Antibody recognition of an EH domain-containing protein

The target was an EH domain-containing protein from Passeriformes, or possibly one domain of it, with the sequence: MKDKAKYDEIFYGLAPDGGKLSGRRAKGWMVASNLPSSVLGRIWQLSDVDRDGMLDHEEFALAGHLIGAKLEGRGLPADLPPRLVPPSKRRHKGSAE

The starting binder was an antibody Fv with these heavy and light chains: VH: QVQLQQSGDDLVKPGASVKLSCKASGYTFTDYNMDWIKQRPGQGLEWIGRIIIGNGKTYYNEIFKGKATLTVDISSSTAYIQLSSLSSEDSAVYFCARLDALFGVFLYWGQGTSVTVSS VL: DIQMTQSPASLSASVGETVTITCRTSGDSDNDLAWYQQKQGKSPQLLVYNADVLADGVPSRFSGSGSVTQYTLKISSLQPEDFGNYYCQHSGDTHFTFGGGTKVEIK

Backbone model:
Amino acid sequence: MKDKAKYDEIFYGLAPDGGKLSGRRAKGWMVASNLPSSVLGRIWQLSDVDRDGMLDHEEFALAGHLIGAKLEGRGLPADLPPRLVPPSKRRHKGSAE
Amino acid sequence: QVQLQQSGDDLVKPGASVKLSCKASGYTFTDYNMDWIKQRPGQGLEWIGRIIIGNGKTYYNEIFKGKATLTVDISSSTAYIQLSSLSSEDSAVYFCARLDALFGVFLYWGQGTSVTVSS
Amino acid sequence: DIQMTQSPASLSASVGETVTITCRTSGDSDNDLAWYQQKQGKSPQLLVYNADVLADGVPSRFSGSGSVTQYTLKISSLQPEDFGNYYCQHSGDTHFTFGGGTKVEIK
Repeated sequence: MKDKAKYDEIFYGLAPDGGKLSGRRAKGWMVASNLPSSVLGRIWQLSDVDRDGMLDHEEFALAGHLIGAKLEGRGLPADLPPRLVPPSKRRHKGSAE
Repeated sequence: QVQLQQSGDDLVKPGASVKLSCKASGYTFTDYNMDWIKQRPGQGLEWIGRIIIGNGKTYYNEIFKGKATLTVDISSSTAYIQLSSLSSEDSAVYFCARLDALFGVFLYWGQGTSVTVSS
Repeated sequence: DIQMTQSPASLSASVGETVTITCRTSGDSDNDLAWYQQKQGKSPQLLVYNADVLADGVPSRFSGSGSVTQYTLKISSLQPEDFGNYYCQHSGDTHFTFGGGTKVEIK
């Protein structure tokens, strides 16, 4: 992931709890991008790969990447492509989850 | 279109348990989490808790621990709340609502299920 | 947890009037504040989120404002369909809290 160390610094500066950020804690940073709220909601949903309602540092970096892509005028994918799925979140073929 | 269809109203006796359902449609069930909200007759709204659909993890308002149990059946796209040791204070309408995790709001609600506890 | 004080508990107003409902929080809420309308016998409907962002499809006569510990819902030019109860809601990291509600009745 491009710029992972930059996003990790921001992530830990937002005071994660148990290695996770809630939407409340991440909202100010995401809203500062000036992207529309509907777009930010979609970015959150794409970035929360394990669907726990919070972002760990890998998912946060993914959100930062998607924000950057959107600010550069690129579209959001309908589904997260496999290459963007954080390594720790990738499904093994045949895995139950 | 997103729909949350709740089970029919119940009349139950004190001391019993009841299990209410909330069937989701119009979206990928595991993409969002589900919260439950209580409303006693003529009273305001009270947050009960949340279930993380993808893994079954739950968060409860402290006053509902031991009273409410949230579960999910992913294969039927259905969330459940079980209420135990019912008393008159449990007589209420119970709503399910889909969480928007970034903004912490509920855009989509079920129609509510009324539970009446009577001797 | 953030405690919520919503006022007034009830109000009566005529069609066409402007009404204001206030929600005070026990601590800095960082705009984690939403407003809902609930008509009798119905489920709540989101009006405003993030303190001042109008939800899709909500008439522009509704507006939210405020910051830190004091937040306001304003209904300009009250319409007959605006009757009902209004609730503020604070969203913490995991725990959510609703205000006590405001009943809006036609005079």

Residues are numbered sequentially along each chain, and those of the antibody are always marked heavy or light. The site lay on target helices and neighbouring loops. Heavy Leu102 and Phe103, in CDR-H3, covered a largely nonpolar patch that included target Met30, Val31, Leu40 and Trp44. Light Asp32 and Asp93 faced a basic cluster of target Arg24, Arg25 and Lys27, while CDR-H1 and CDR-H2 met the target loop running from Arg51 to Met54.

All structures were computed and every binding outcome was inferred from them, with nothing measured. Each trial was made on, and compared with, the best design so far, called the template.

1. Heavy Thr30His/Phe103Glu was predicted to diminish binding sharply. Heavy Thr30 had only grazed target Arg51, whereas heavy Phe103 had rested against target Lys27, Val31 and Ser37. The variant could not be placed reliably on the target. Putting a carboxylate where an aromatic ring had packed was the likelier cause, although the paired substitutions could not be judged separately.

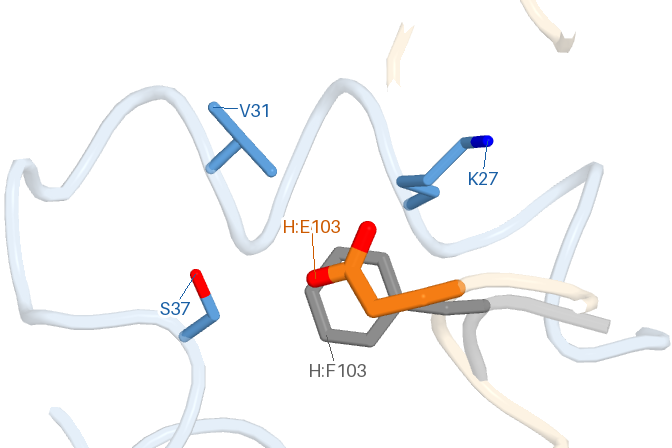
Heavy Phe103Glu beside target Lys27, Val31 and Ser37, with the old side chain in gray, the new one in orange and target residues in blue. The close-ups each come from a single predicted structure, whose polar contacts are dashed; only those that persist from model to model count as bonds in the text.

2. Heavy Asp31Ala, in CDR-H1, left predicted binding about the same. The aspartate's salt bridge to target Arg51 gave way to contact between the alanine and target Gln45. Either the new packing compensated or the ion pair was worth little, as is common where water competes for the charges. The template was retained.

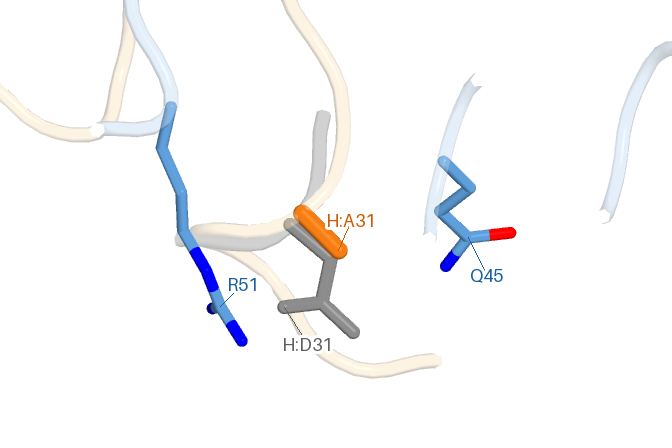
Heavy Asp31Ala with target Gln45 and Arg51.

3. Heavy Leu102Glu was predicted to diminish binding severely. The leucine had nestled among target Gly23, Lys27, Met30, Leu40 and Trp44, and no dependable complex emerged with glutamate. Burying a charge means stripping away its water, a cost this mostly hydrophobic pocket probably could not repay.

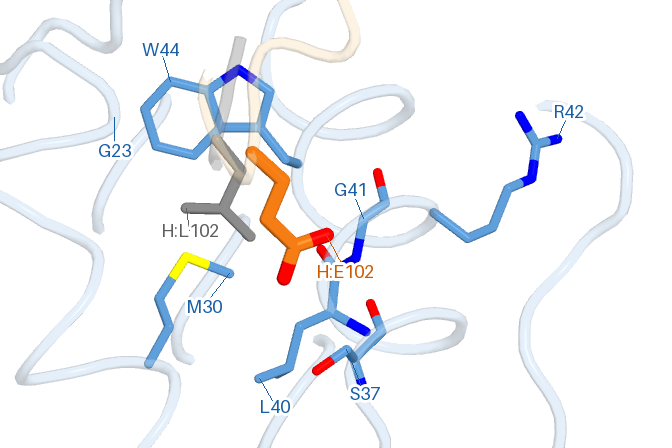
Heavy Leu102Glu laid onto the template's pose, with target Gly23, Met30, Ser37, Leu40, Gly41, Arg42 and Trp44.

4. Heavy Thr30Gln made no appreciable difference to predicted binding and was not kept. Like threonine, the longer glutamine merely brushed target Arg51, suggesting that this CDR-H1 position lay at the margin of the interface.

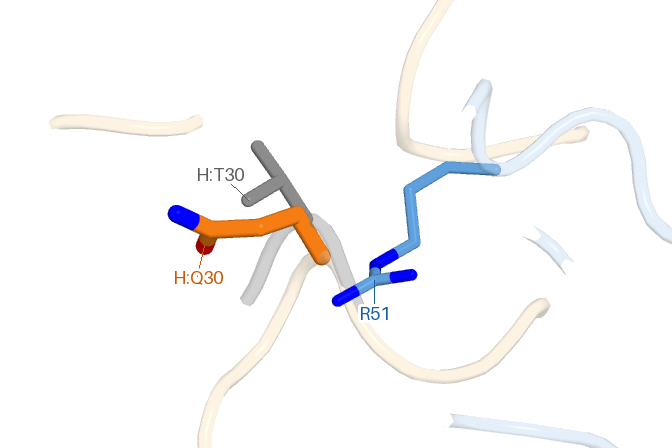
Heavy Thr30Gln with target Arg51.

5. With heavy Thr30Phe/Asn55Gly, predicted binding was essentially unchanged. The phenylalanine lay against target Arg51 and Glu97, and its backbone formed a hydrogen bond to that arginine. Heavy position 55, in CDR-H2, made no lasting contact before or after. The added contacts at the rim brought the pair no net advantage, and the template stood.

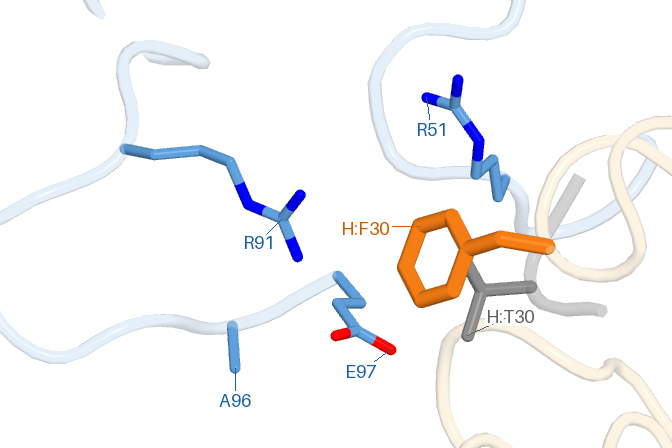
Heavy Thr30Phe with target Arg51, Arg91, Ala96 and Glu97.

6. Heavy Thr30Glu was predicted to be neutral for binding and was not adopted. Where threonine had hardly reached target Arg51, glutamate packed against it and formed a salt bridge. The attraction may have been offset by the cost of desolvating and ordering flexible side chains.

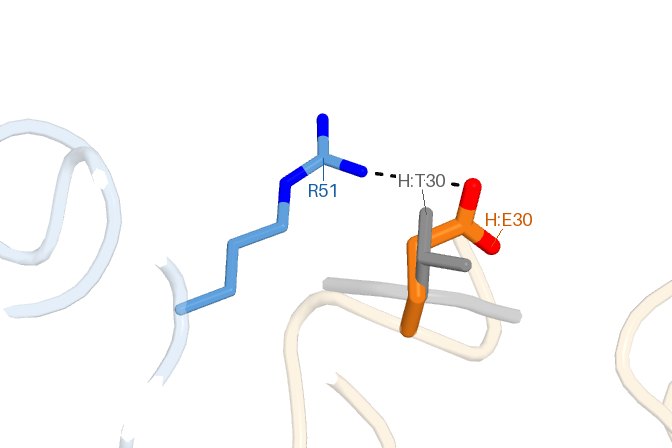
Heavy Thr30Glu with target Arg51.

7. Light Gly92Lys, in CDR-L3, greatly diminished predicted binding. The glycine had made only glancing contact with target Arg24, and the lysine variant had no trustworthy placement. A long cationic side chain may have crowded the loop while also being repelled by the target's basic cluster.

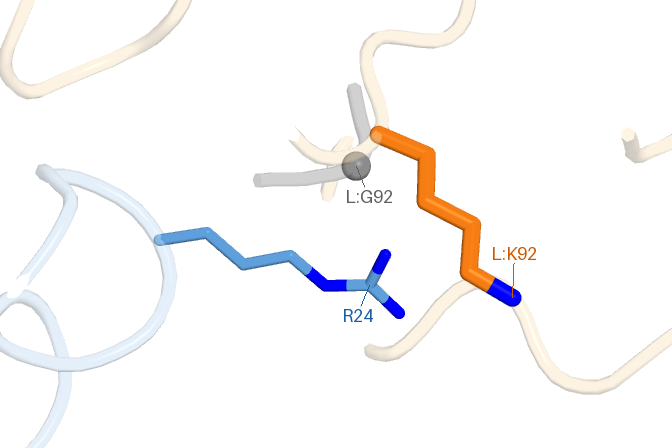
Light Gly92Lys with target Arg24.

8. Heavy Phe103Trp was predicted to boost binding. Tryptophan preserved the contacts with target Lys27, Val31 and Ser37 and extended to target Leu40. Elsewhere, heavy Asn33 gained a hydrogen bond to the backbone of target Arg51. The larger indole ring probably covered the nonpolar helical surface more completely, and this variant became the template.

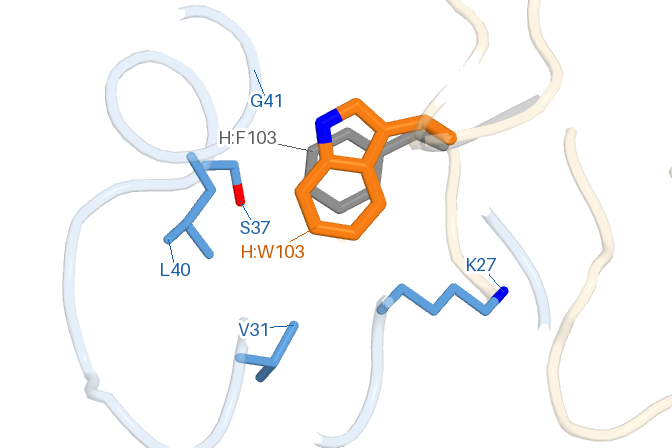
Heavy Phe103Trp with target Lys27, Val31, Ser37, Leu40 and Gly41.

9. Light Thr94Tyr, in CDR-L3, was predicted to diminish binding and was set aside. Tyrosine packed against target Met54, which threonine had scarcely touched. Aromatic rings often pair well with methionine, so the contacts did not explain the loss.

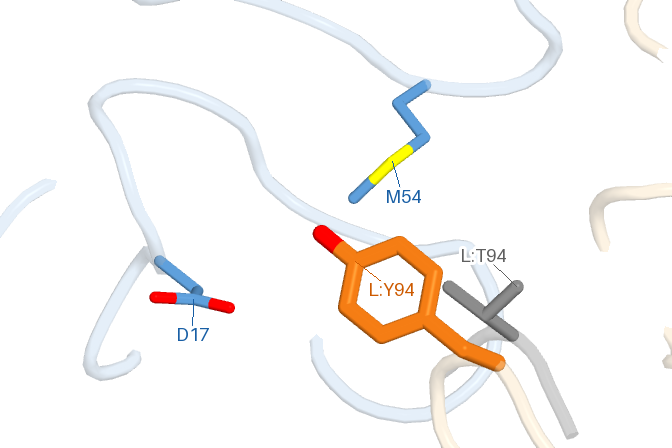
Light Thr94Tyr with target Asp17 and Met54.

10. Heavy Asn33His/light Asp93Glu diminished predicted binding by a wide margin. In CDR-H1, histidine gave up the hydrogen bond to the backbone of target Arg51, bonded instead to that of target Gly53, and lay against target Asp52 and Gly53. In CDR-L3, glutamate kept the hydrogen bond to target Ser22 and the salt bridges to target Arg24 and Arg25, but its packing moved from target Ser22 and Arg25 to Arg24. The longer acid may have fitted less well, but so much was preserved that the contacts did not account for the size of the loss, and neither substitution could be singled out.

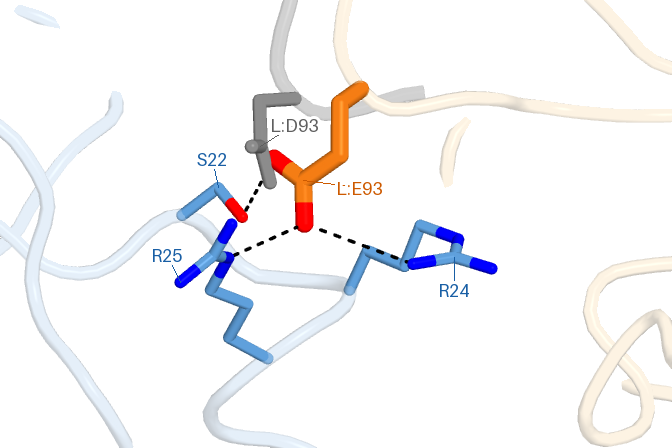
Light Asp93Glu with target Ser22, Arg24 and Arg25.

11. For light Asp32Glu/Asp93Gln, the prediction was greatly diminished binding. Light Asp32, in CDR-L1, had formed salt bridges with target Arg24 and Lys27, and light Asp93 with target Arg24 and Arg25. The variant settled into no reliable arrangement. Lengthening one acid while neutralizing the other plausibly disrupted this charged network, though the share of each was unknown.

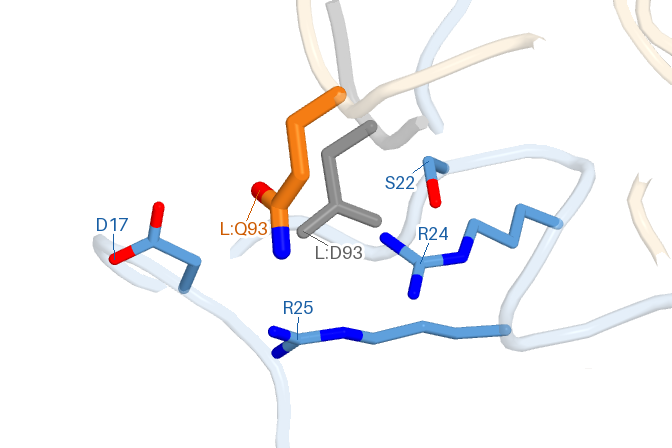
Light Asp93Gln with target Asp17, Ser22, Arg24 and Arg25.

12. Light Gly92Asp was predicted to diminish binding. Despite its complementary charge, aspartate only skimmed target Arg24, as glycine had, and neighbouring light Asp93 lost its packing against target Arg25. New contacts from heavy Thr30, Asp31 and Leu102 to target Arg51, Gln45 and Gly41, respectively, did not make up the difference. Since both charges had fared badly here, the loop probably depended on glycine's small size or backbone freedom.

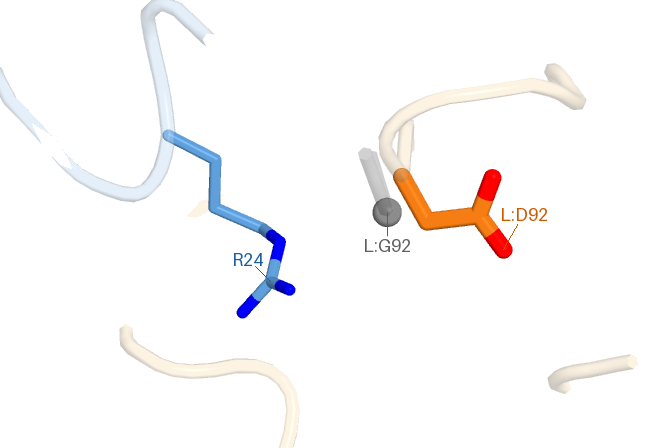
Light Gly92Asp with target Arg24.

13. Heavy Trp103Gln sharply diminished modelled binding. The indole had spanned target Lys27, Val31, Ser37 and Leu40, and without it the antibody could not be positioned with confidence. Glutamine carries no charge, so the result suggested that losing the broad nonpolar face was damaging in itself. Tryptophan stayed in the template.

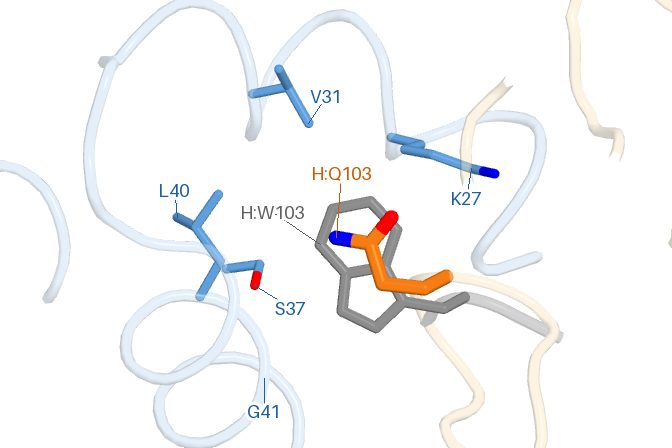
Heavy Trp103Gln with target Lys27, Val31, Ser37, Leu40 and Gly41.

14. Light Asp30Gly, in CDR-L1, boosted predicted binding and was carried forward. The aspartate had been in marginal contact with target Lys27, and glycine made no persistent contact at all. On the other chain, the backbone of heavy Asp31 gained a hydrogen bond to target Gln45. The local contacts did not explain the gain, although glycine may have let the loop settle more comfortably.

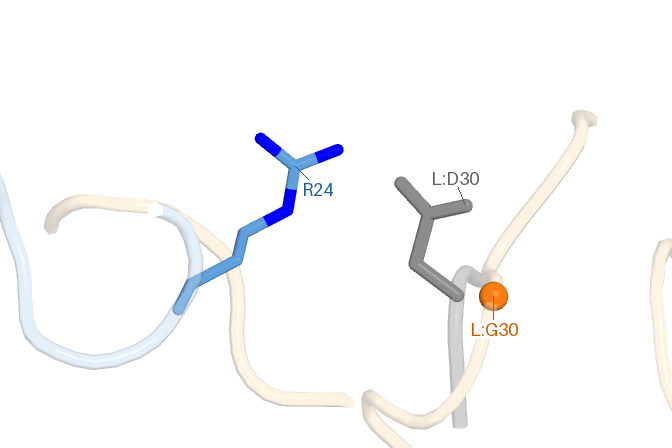
Light Asp30Gly with target Arg24.

15. Heavy Thr30Leu/light Asp93Ser was predicted to diminish binding severely. Leucine, like threonine, only grazed target Arg51. Serine lost the aspartate's hydrogen bond to target Ser22 and its salt bridges to target Arg24 and Arg25, leaving faint contact with target Arg24. Heavy Asp31 and Asn33 also lost hydrogen bonds, while heavy Leu102 gained contact with target Gly23 and heavy Trp103 bonded to the backbone of target Ser37. Given the earlier tolerance at heavy position 30, removal of the light-chain carboxylate was the more probable cause, though it was not tested alone.

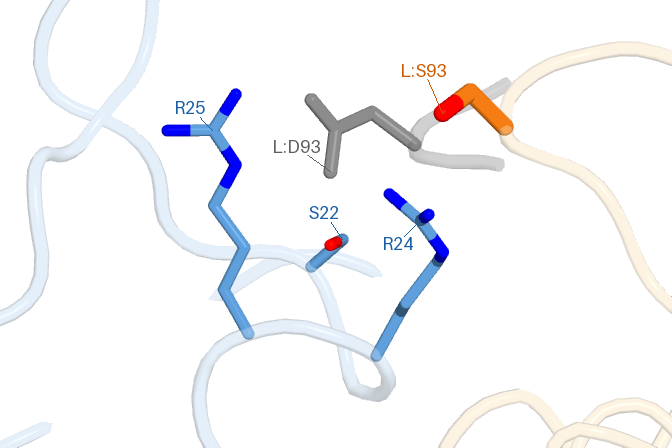
Light Asp93Ser with target Ser22, Arg24 and Arg25.

16. Heavy Asn33Leu/light Val53Ile was predicted to boost binding, and both substitutions entered the template. Leucine traded the hydrogen bond to the backbone of target Arg51 for packing against target Asp52 and Gly53, while heavy Asp31 gained packing against that arginine. In CDR-L2, isoleucine just reached target Ser37, where valine had made no stable contact. A closer nonpolar fit against the target loop was a reasonable explanation, but the gain could be assigned only to the pair.

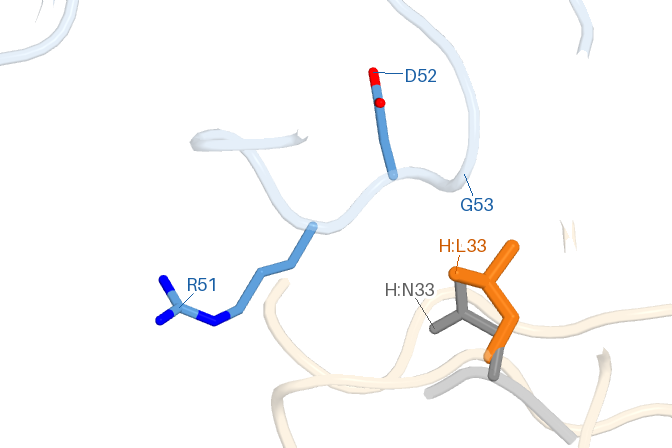
Heavy Asn33Leu with target Arg51, Asp52 and Gly53.

17. Light Tyr49Phe, in the framework, left predicted binding much as it was. In the template, the tyrosine both packed against target Ser37 and formed a hydrogen bond to it. Phenylalanine kept only the packing, and heavy Ala101 lost its contact with target Trp44. The hydroxyl appeared dispensable, but its removal offered no advantage and tyrosine was retained.

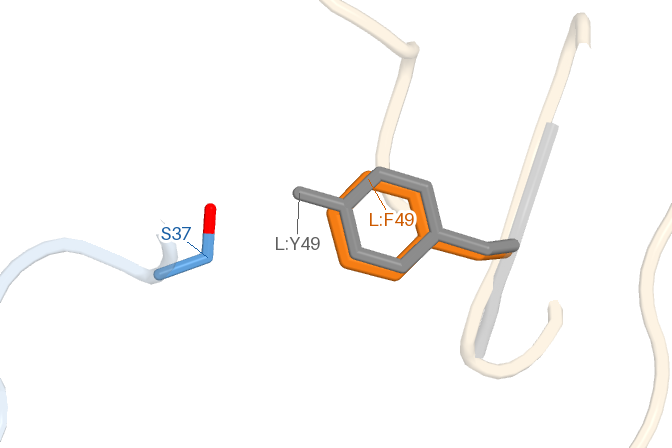
Light Tyr49Phe with target Ser37.

The best design was that of trial 16, which carried heavy Asn33Leu/Phe103Trp and light Asp30Gly/Val53Ile. Together these substitutions were predicted to boost binding greatly over the starting antibody, and the interface was modelled with confidence.

Its sequences were: VH: QVQLQQSGDDLVKPGASVKLSCKASGYTFTDYLMDWIKQRPGQGLEWIGRIIIGNGKTYYNEIFKGKATLTVDISSSTAYIQLSSLSSEDSAVYFCARLDALWGVFLYWGQGTSVTVSS VL: DIQMTQSPASLSASVGETVTITCRTSGDSGNDLAWYQQKQGKSPQLLVYNADILADGVPSRFSGSGSVTQYTLKISSLQPEDFGNYYCQHSGDTHFTFGGGTKVEIK

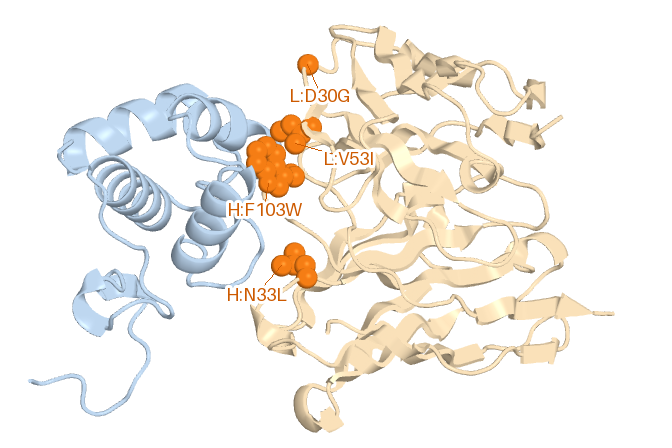
The whole final complex, with the target in pale blue, the binder in pale orange and the side chains that differ from the start as orange spheres.

Against this target, the predictions favored a hydrophobic CDR-H3 flanked by well-placed acids. Leucine at heavy position 102 suited the pocket of target Met30, Leu40 and Trp44, and a large aromatic at heavy position 103, tryptophan in preference to phenylalanine, suited the surface around target Val31. Aspartates at light positions 32 and 93 matched target Arg24, Arg25 and Lys27. Every variant that altered them fared much worse, even with glutamate, although each carried a second substitution. Around this core, the predictions favored glycine at light positions 30 and 92, and heavy Leu33 against the target loop in combination with light Ile53.

The changes to avoid were charged or polar replacements at heavy positions 102 and 103, a charged side chain at light position 92, and tyrosine at light position 94. Extra contacts from heavy position 30, the salt bridge of heavy Asp31 and the hydroxyl of light Tyr49 made little difference to predicted binding. An added contact at the rim was therefore a poor guide to improvement, and the predictions depended most on preserving the nonpolar core and the charged network beside it.